Reshaping a minibinder against a Ferrovibrio STAS/SEC14 domain-containing protein

This site on a Ferrovibrio STAS/SEC14 domain-containing protein posed a mixed chemical problem. Aromatic and aliphatic side chains lay beside charged and polar groups, so a binder had to cover an oily surface while accommodating neighbours that are costly to take out of water. All binding effects and structures described here were computed by prediction, and none was measured in a laboratory.

Target sequence: MSDVVAETQRFRQGDRIDFVDIRVRDGLLIIEIAGAPDTAKVLDGMRAGYEAGWILTDMPTLVDVSGFQGKIDWAAIKRVSELAAWGGKAQPSRVAYISPDYFFSFVIKAVSILFPRALHRMFSDRRAALVWLQAPQPH

Starting binder sequence: MESRRERRERRRRELEREFEALNAQADEAFDEARRNGGFTPEVQRYLDELSRLYERLIELLNQ

Backbone model:
């Protein structure tokens, strides 16, 4: 009964327009939030991934909010920070954000307070974010 | 004679200026919160205000 573990490491909730999608691919945590989804689903997904063991505290992370149109729920973000999703003991993890515009940058300041063991950086281009996330040393 | 497009651009620039002023006003509070390792009540109030301005900017971008 030591079967092949299913490699779908994913939490997805919502519909085609308003959704939260959290998955792991090649050691990279990918969080996508689009439209105006139920913000509690972000916490649900992060908790589910931690409890199942496929989200680890030191994973490099891509947060794609380029399609986000909802309201920022600071209570939910603070509750995610209590799960300690980002930052390892030996080295900081990198968190890249694909944002809809420059004005989203105030969120980066706030997450730097809540997740101090991580390096947070905003990008307009997914390829540049992936290059930074794969670099040999944290920036 | 301001067109609908020109009015939207003016409103956007006004909101952008207000947002940037509030960000600058908040810088010291954010720095203090970072040193203390968590949100303070003052930072939370700034985040609420910045979030409301951001939501209005997004509404204009979707018109």
């Amino acid at each position: 009964m030591s079967d092949v573990v299913a490699e779908t490491q994913r939490f997805r909730q919502g519909d085609r327009i308003d959704f939260v999608d959290i998955r792991v691919r090649d050691g990279l945590l990918i969080i996508e939030i689009a439209g105006a989804p139920d913000t509690a689903k972000v916490l649900d997904g992060m908790r589910a991934g931690y409890e199942a063991g496929w989200i680890l505290t030191d994973m490099p992370t891509l947060v794609d909010v380029s399609g986000f149109q909802g309201k920022i729920d600071w209570a939910a973000i603070k509750r995610v920070s209590e799960l300690a999703a980002w930052g390892g003991k030996a080295q900081p993890s990198r968190v890249a954000y694909i944002s809809p515009d420059y004005f989203f940058s105030f969120v980066i300041k706030a997450v730097s307070i809540l997740f101090p063991r991580a390096l947070h950086r905003m990008f307009s281009d997914r390829r540049a974010a992936l290059v930074w996330l794969q670099a040999p040393q944290p920036h | 004679m301001e067109s609908r497009r020109e009015r939207r651009e003016r409103r956007r620039r006004e909101l952008e200026r207000e947002f940037e002023a509030l960000n600058a006003q908040a810088d010291e509070a954010f720095d203090e919160a970072r040193r203390n390792g968590g949100f303070t009540p003052e930072v939370q109030r700034y985040l609420d205000e910045l979030s409301r301005l951001y939501e209005r900017l997004i509404e204009l971008l979707n018109q």

The 63-residue binder had two helices joined by a loop. Each mutant was made from and compared with the reference, the best design up to that point, and its mutations were carried forward only if it became the new reference.

1. R34F/L57F replaced binder Arg34, which grazed target Ile113, and Leu57, which rested against target Phe103. The pair was predicted to be damaging. Phe34 remained peripheral and Phe57 added target Asp101, but the binder shifted, losing packing at target Trp74, Lys109 and Ile113. Those losses may have outweighed new contacts around target Tyr102 and Phe103.

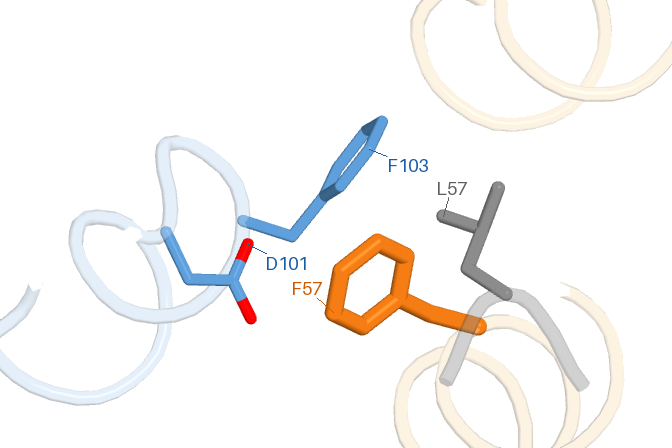
L57F beside target Asp101 and Phe103, with the old side chain gray, the new one orange and target residues blue. Only one of the repeated predictions is pictured each time, with dashes for its possible hydrogen bonds; the discussion ignores those that don't recur across predictions.

2. Y54K/E55V changed binder Tyr54, nestled among target Phe103, Phe104 and Phe106, and Glu55, which lay against target Lys71. The predicted effect was damaging. Lys54 retained only Phe103 and Val55 had no stable partner, suggesting a cost from lost aromatic packing, lost charge complementarity or both.

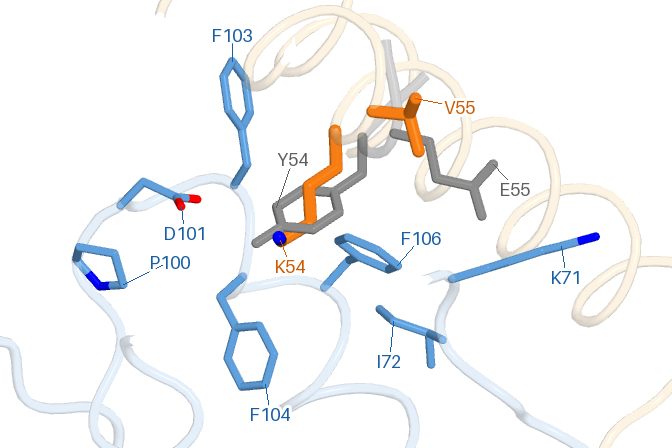
Y54K/E55V with target Lys71, Phe103, Phe104 and Phe106.

3. I58L/L61K altered the end of the second helix, where Ile58 brushed target Gln69 and Asp101, and Leu61 scarcely reached Asp101. This mutant was predicted to be advantageous and became the reference. Leu58 settled against Gln69, while Lys61 formed a salt bridge with Asp101. Giving that carboxylate a positive partner plausibly helped, although neither mutation was tested alone.

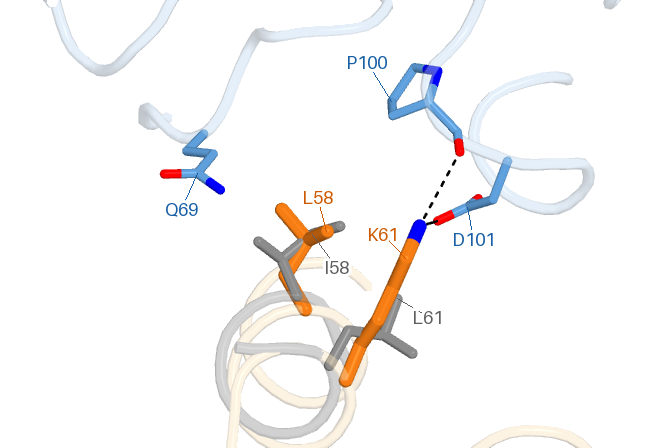
I58L/L61K near target Gln69, Pro100 and Asp101.

4. N23V/N62Q replaced binder Asn23, hydrogen-bonded to target Lys109, and Asn62, now only skimming target Gln69. The prediction was strongly damaging. Gln62 stayed marginal, and Val23 merely brushed target Phe106 and Lys109. Valine's side chain cannot accept a hydrogen bond, so the lysine's loss of a partner seemed the likelier cause.

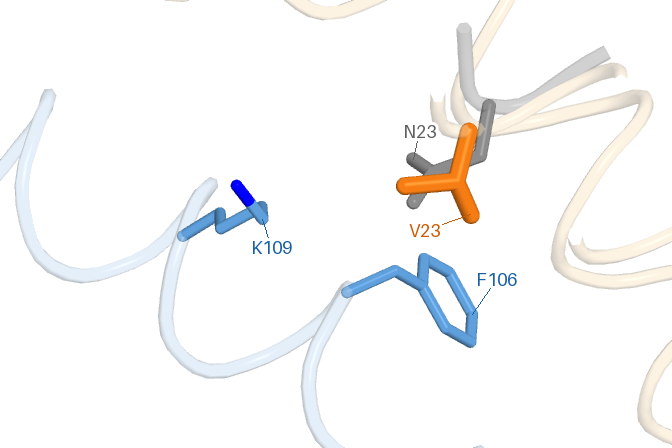
N23V beside target Phe106 and Lys109.

5. D27E/L50S changed binder Asp27, salt-bridged to target Lys109, and Leu50, which leaned on target Phe106. Together they were predicted to be severely damaging. Glu27 kept the charge but lost the bridge, and binder Tyr54 lost its hold on target Asp101. Ser50 still met Phe106, though so small a side chain probably covered the ring poorly.

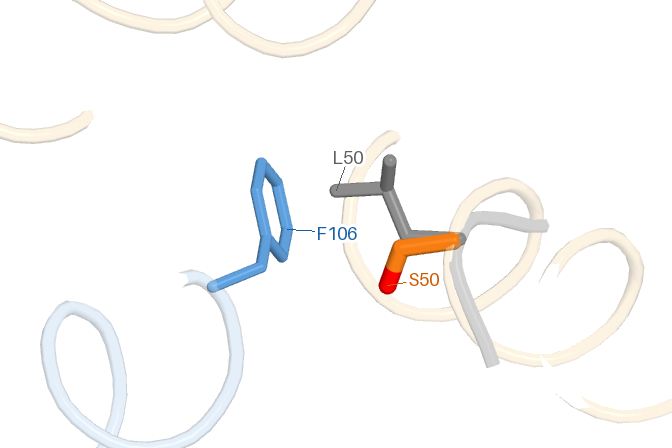
L50S next to target Phe106.

6. D27E/L50M revisited the same partners of target Lys109 and Phe106. It was predicted to be damaging, though less so than the preceding mutant. Glu27 again found no steady contact, while Met50 lay against Phe106. Because the two mutants differed only at position 50, methionine was favored over serine there, perhaps for its larger packing surface.

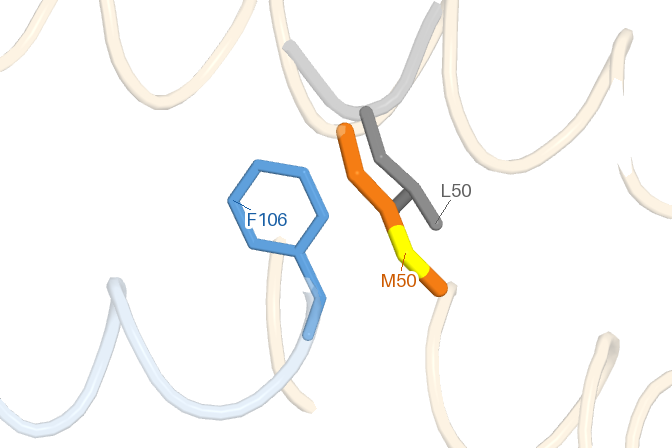
L50M next to target Phe106.

7. Y54K/N62Q replaced binder Tyr54, which touched the target's phenylalanine cluster and hydrogen-bonded to its Asp101, and Asn62, at the fringe of target Gln69. Modelling marked this as damaging. Gln62 changed little, while Lys54 formed a salt bridge with Asp101 but gave up target Phe104 and Phe106. A charge pair apparently could not replace the ring's broad packing.

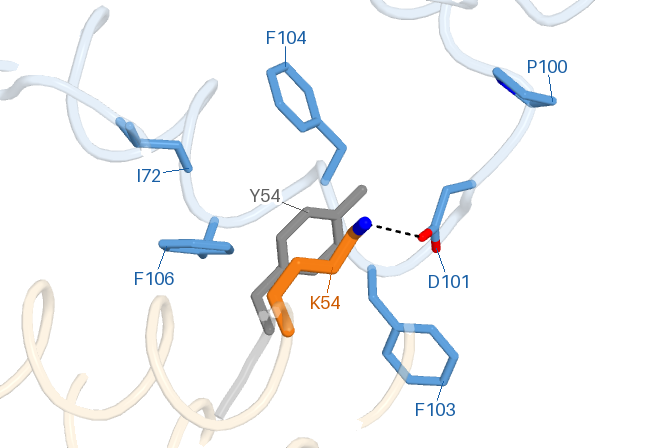
Y54K with target Asp101, Phe103, Phe104 and Phe106.

8. F39G/L58N changed the binder's loop residue Phe39, seated against target Trp74, Lys78, Ala110, Ile113 and Leu114, and Leu58, which contacted target Gln69. A damaging effect was predicted. Gly39 only grazed Ile113, and Asn58 hardly reached target Asp101. Both positions surrendered nonpolar packing, and either could have been responsible.

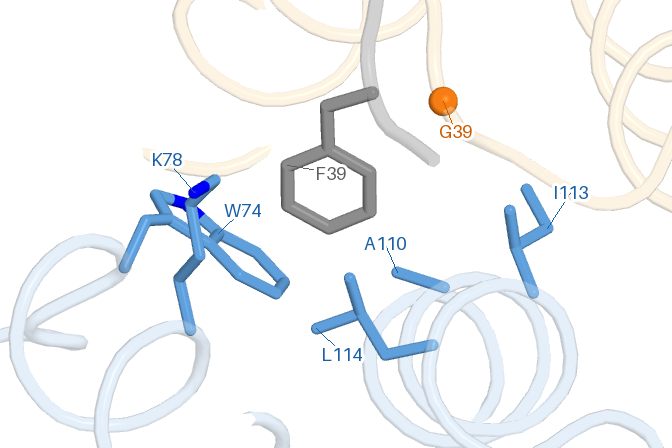
F39G amid target Trp74, Lys78, Ala110, Ile113 and Leu114.

9. N23D/L50H replaced binder Asn23, the hydrogen-bond partner of target Lys109, and Leu50, which lay on target Phe106. Predicted to be advantageous, the pair entered the reference. Asp23 formed a salt bridge with Lys109, His50 hydrogen-bonded to the backbone of target Phe103, and both packed against Phe106. Adding polar interactions while keeping that ring covered probably outweighed losses elsewhere, including binder Ser51's hydrogen bond to target Trp74.

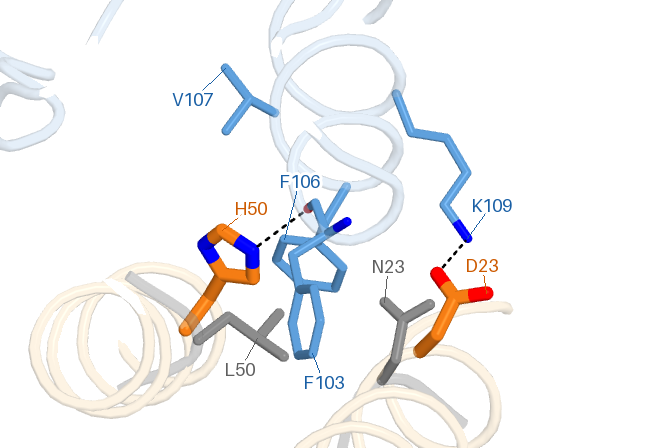
N23D/L50H with target Phe103, Phe106, Val107 and Lys109.

10. R34Y/H50Y changed binder Arg34, loosely adjoining target Lys109, Ser112 and Ile113, and His50, which engaged target Phe106 and the Phe103 backbone. The computed outcome was damaging. Tyr34 gained packing against Ser112 and Ile113, but Tyr50 kept only Phe106, and several first-helix contacts disappeared. The larger ring may have been unable to reproduce histidine's hydrogen-bond geometry.

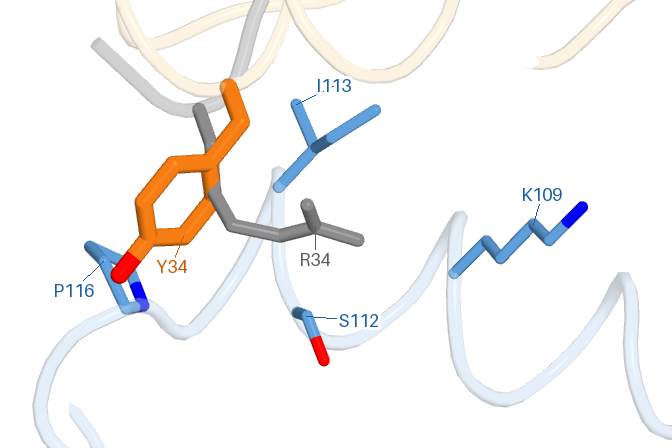
R34Y near target Lys109, Ser112, Ile113 and Pro116.

11. F39W/L47I replaced binder Phe39, lodged against target Trp74, Ala110, Ile113 and Leu114, and Leu47, which also touched Trp74. This combination was predicted to be highly damaging. Trp39 added target Lys78 and Ile47 added target Phe106, so the local contacts did not explain the result. Possibly the bulkier loop residue disturbed the wider fit, since binder Leu15 and Leu53 lost target Phe103, and binder Phe19 lost Phe106.

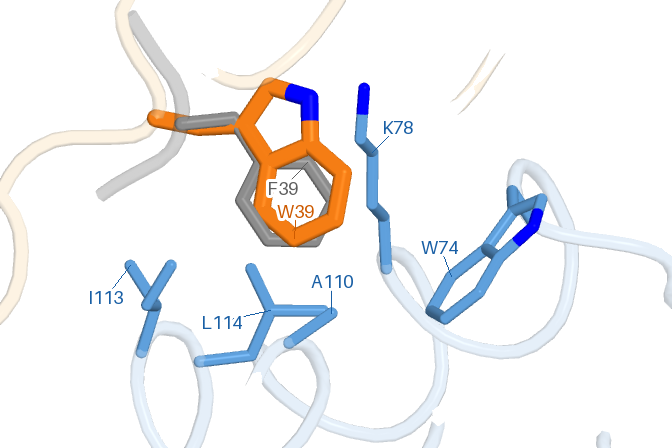
F39W amid target Trp74, Lys78, Ala110, Ile113 and Leu114.

12. E16D/L47I changed binder Glu16, which lay against target Phe103, and Leu47, beside target Trp74. The mutant was predicted to be advantageous and took over as the reference. Asp16 packed against and hydrogen-bonded to target Tyr102, Ile47 spanned target Trp74 and Ala110, and binder Arg12 gained a salt bridge with target Asp101. The shorter acid may have suited this polar edge. Ile47's presence here also cast suspicion on Trp39 in the preceding mutant.

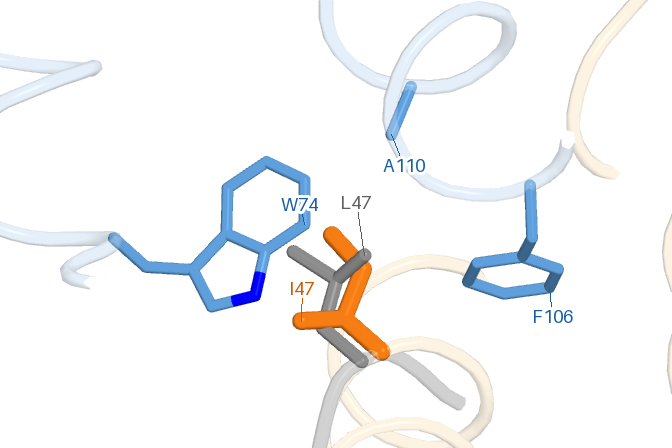
L47I with target Trp74, Phe106 and Ala110.

13. R12L/E20V replaced binder Arg12, paired with target Asp101, and Glu20, hydrogen-bonded to target Tyr102. The exchange was predicted to be damaging. Neither Leu12 nor Val20 kept a stable contact, and binder Leu57 parted from Asp101. These positions appeared to need polar groups able to reach the target.

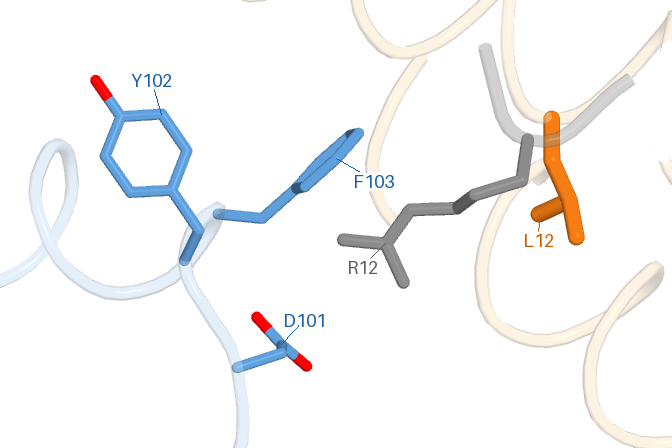
R12L near target Asp101, Tyr102 and Phe103.

14. F39V/I47M altered binder Phe39 and Ile47, which shared target Trp74 and Ala110, with Phe39 also covering target Ile113 and Leu114. The modelled effect was damaging. Met47 preserved the packing and added a backbone hydrogen bond with Trp74, but Val39 reached only Leu114. Valine was probably too small to span the patch.

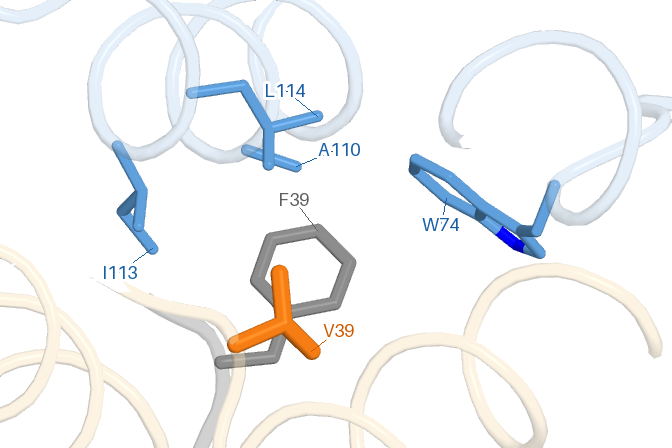
F39V amid target Trp74, Ala110, Ile113 and Leu114.

15. F39Q/L58F replaced binder Phe39, on that same hydrophobic patch, and Leu58, which lay along target Gln69, Gly70 and Lys71. It was predicted to be severely damaging. The binder could not be placed reliably, so no new contacts could be assigned. A polar amide on an oily surface and crowding at the target loop were both possible, unconfirmed causes.

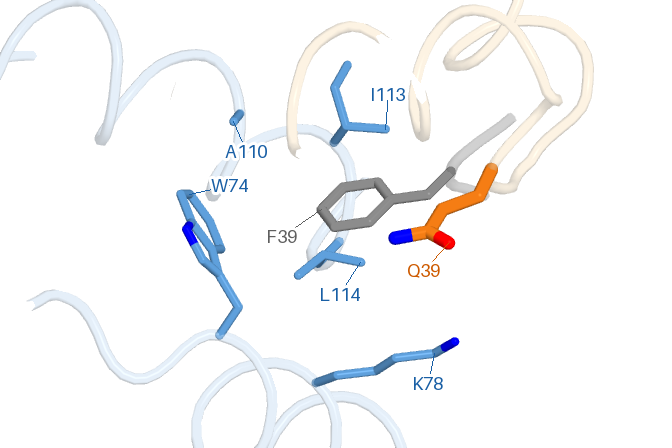
F39Q with target Trp74, Lys78, Ala110, Ile113 and Leu114.

16. L22A/F39Y changed binder Leu22, which touched target Phe106, and Phe39, which bridged target Trp74, Ala110, Ile113 and Leu114. A strongly damaging effect was predicted. Ala22 lost steady contact, Tyr39 retained only Leu114, and the hydrogen bonds from binder Glu20 and His50 vanished. An awkwardly placed hydroxyl, reduced coverage of Phe106 or both may have loosened the fit.

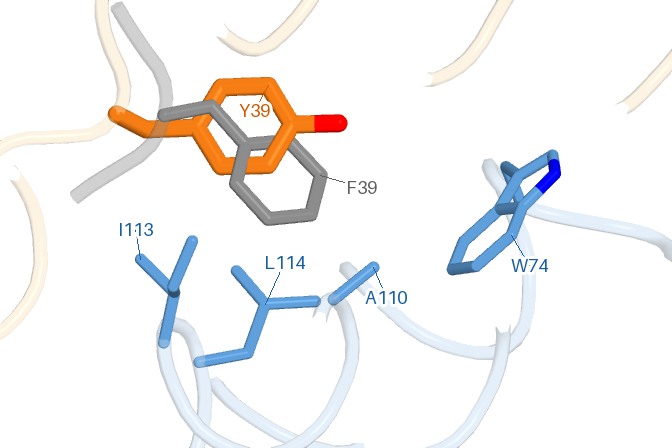
F39Y amid target Trp74, Ala110, Ile113 and Leu114.

The best design overall was mutant 12, carrying E16D/N23D/L47I/L50H/I58L/L61K. Relative to the start, this set was predicted to be greatly advantageous, and its interface was modelled with confidence.

Final binder sequence: MESRRERRERRRRELDREFEALDAQADEAFDEARRNGGFTPEVQRYIDEHSRLYERLLELKNQ

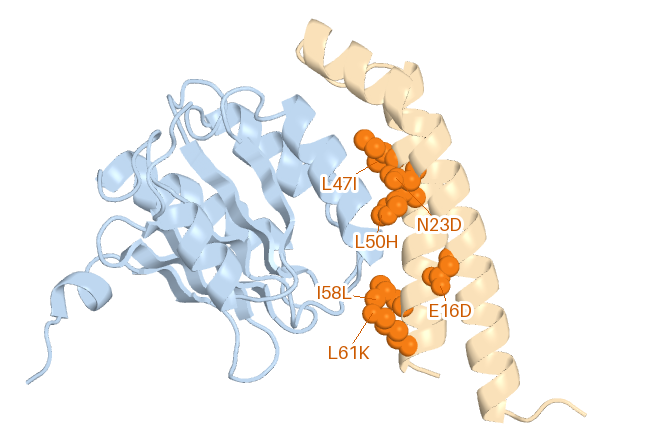
The whole final complex, with the target pale blue, the binder pale orange and side chains that differ from the start as orange spheres.

For this target, the predictions favored a closely fitted hydrophobic centre. Binder Phe19, Leu22, Phe30 and Tyr54 collectively covered target Phe103, Phe104 and Phe106, while His50 combined packing with a backbone hydrogen bond. Binder Phe39 and Ile47 occupied the patch around target Trp74, and Leu58 lined the neighbouring target loop. At the rim, the favored side chains were complementary polar ones: binder Asp23 and Asp27 for target Lys109, binder Arg12 and Lys61 for target Asp101, and binder Asp16 and Glu20 for target Tyr102.

Because mutations came in pairs, most individual preferences remained inferences. Still, every mutant that replaced Phe39 was predicted to be damaging, whether the substitute was smaller, larger or more polar. The predictions also disfavored designs with lysine at binder position 54, glutamate at 27, serine or tyrosine at 50, or aliphatic residues at 12, 20 and 23, and they gave little support to adding bulk when established contacts were lost in exchange.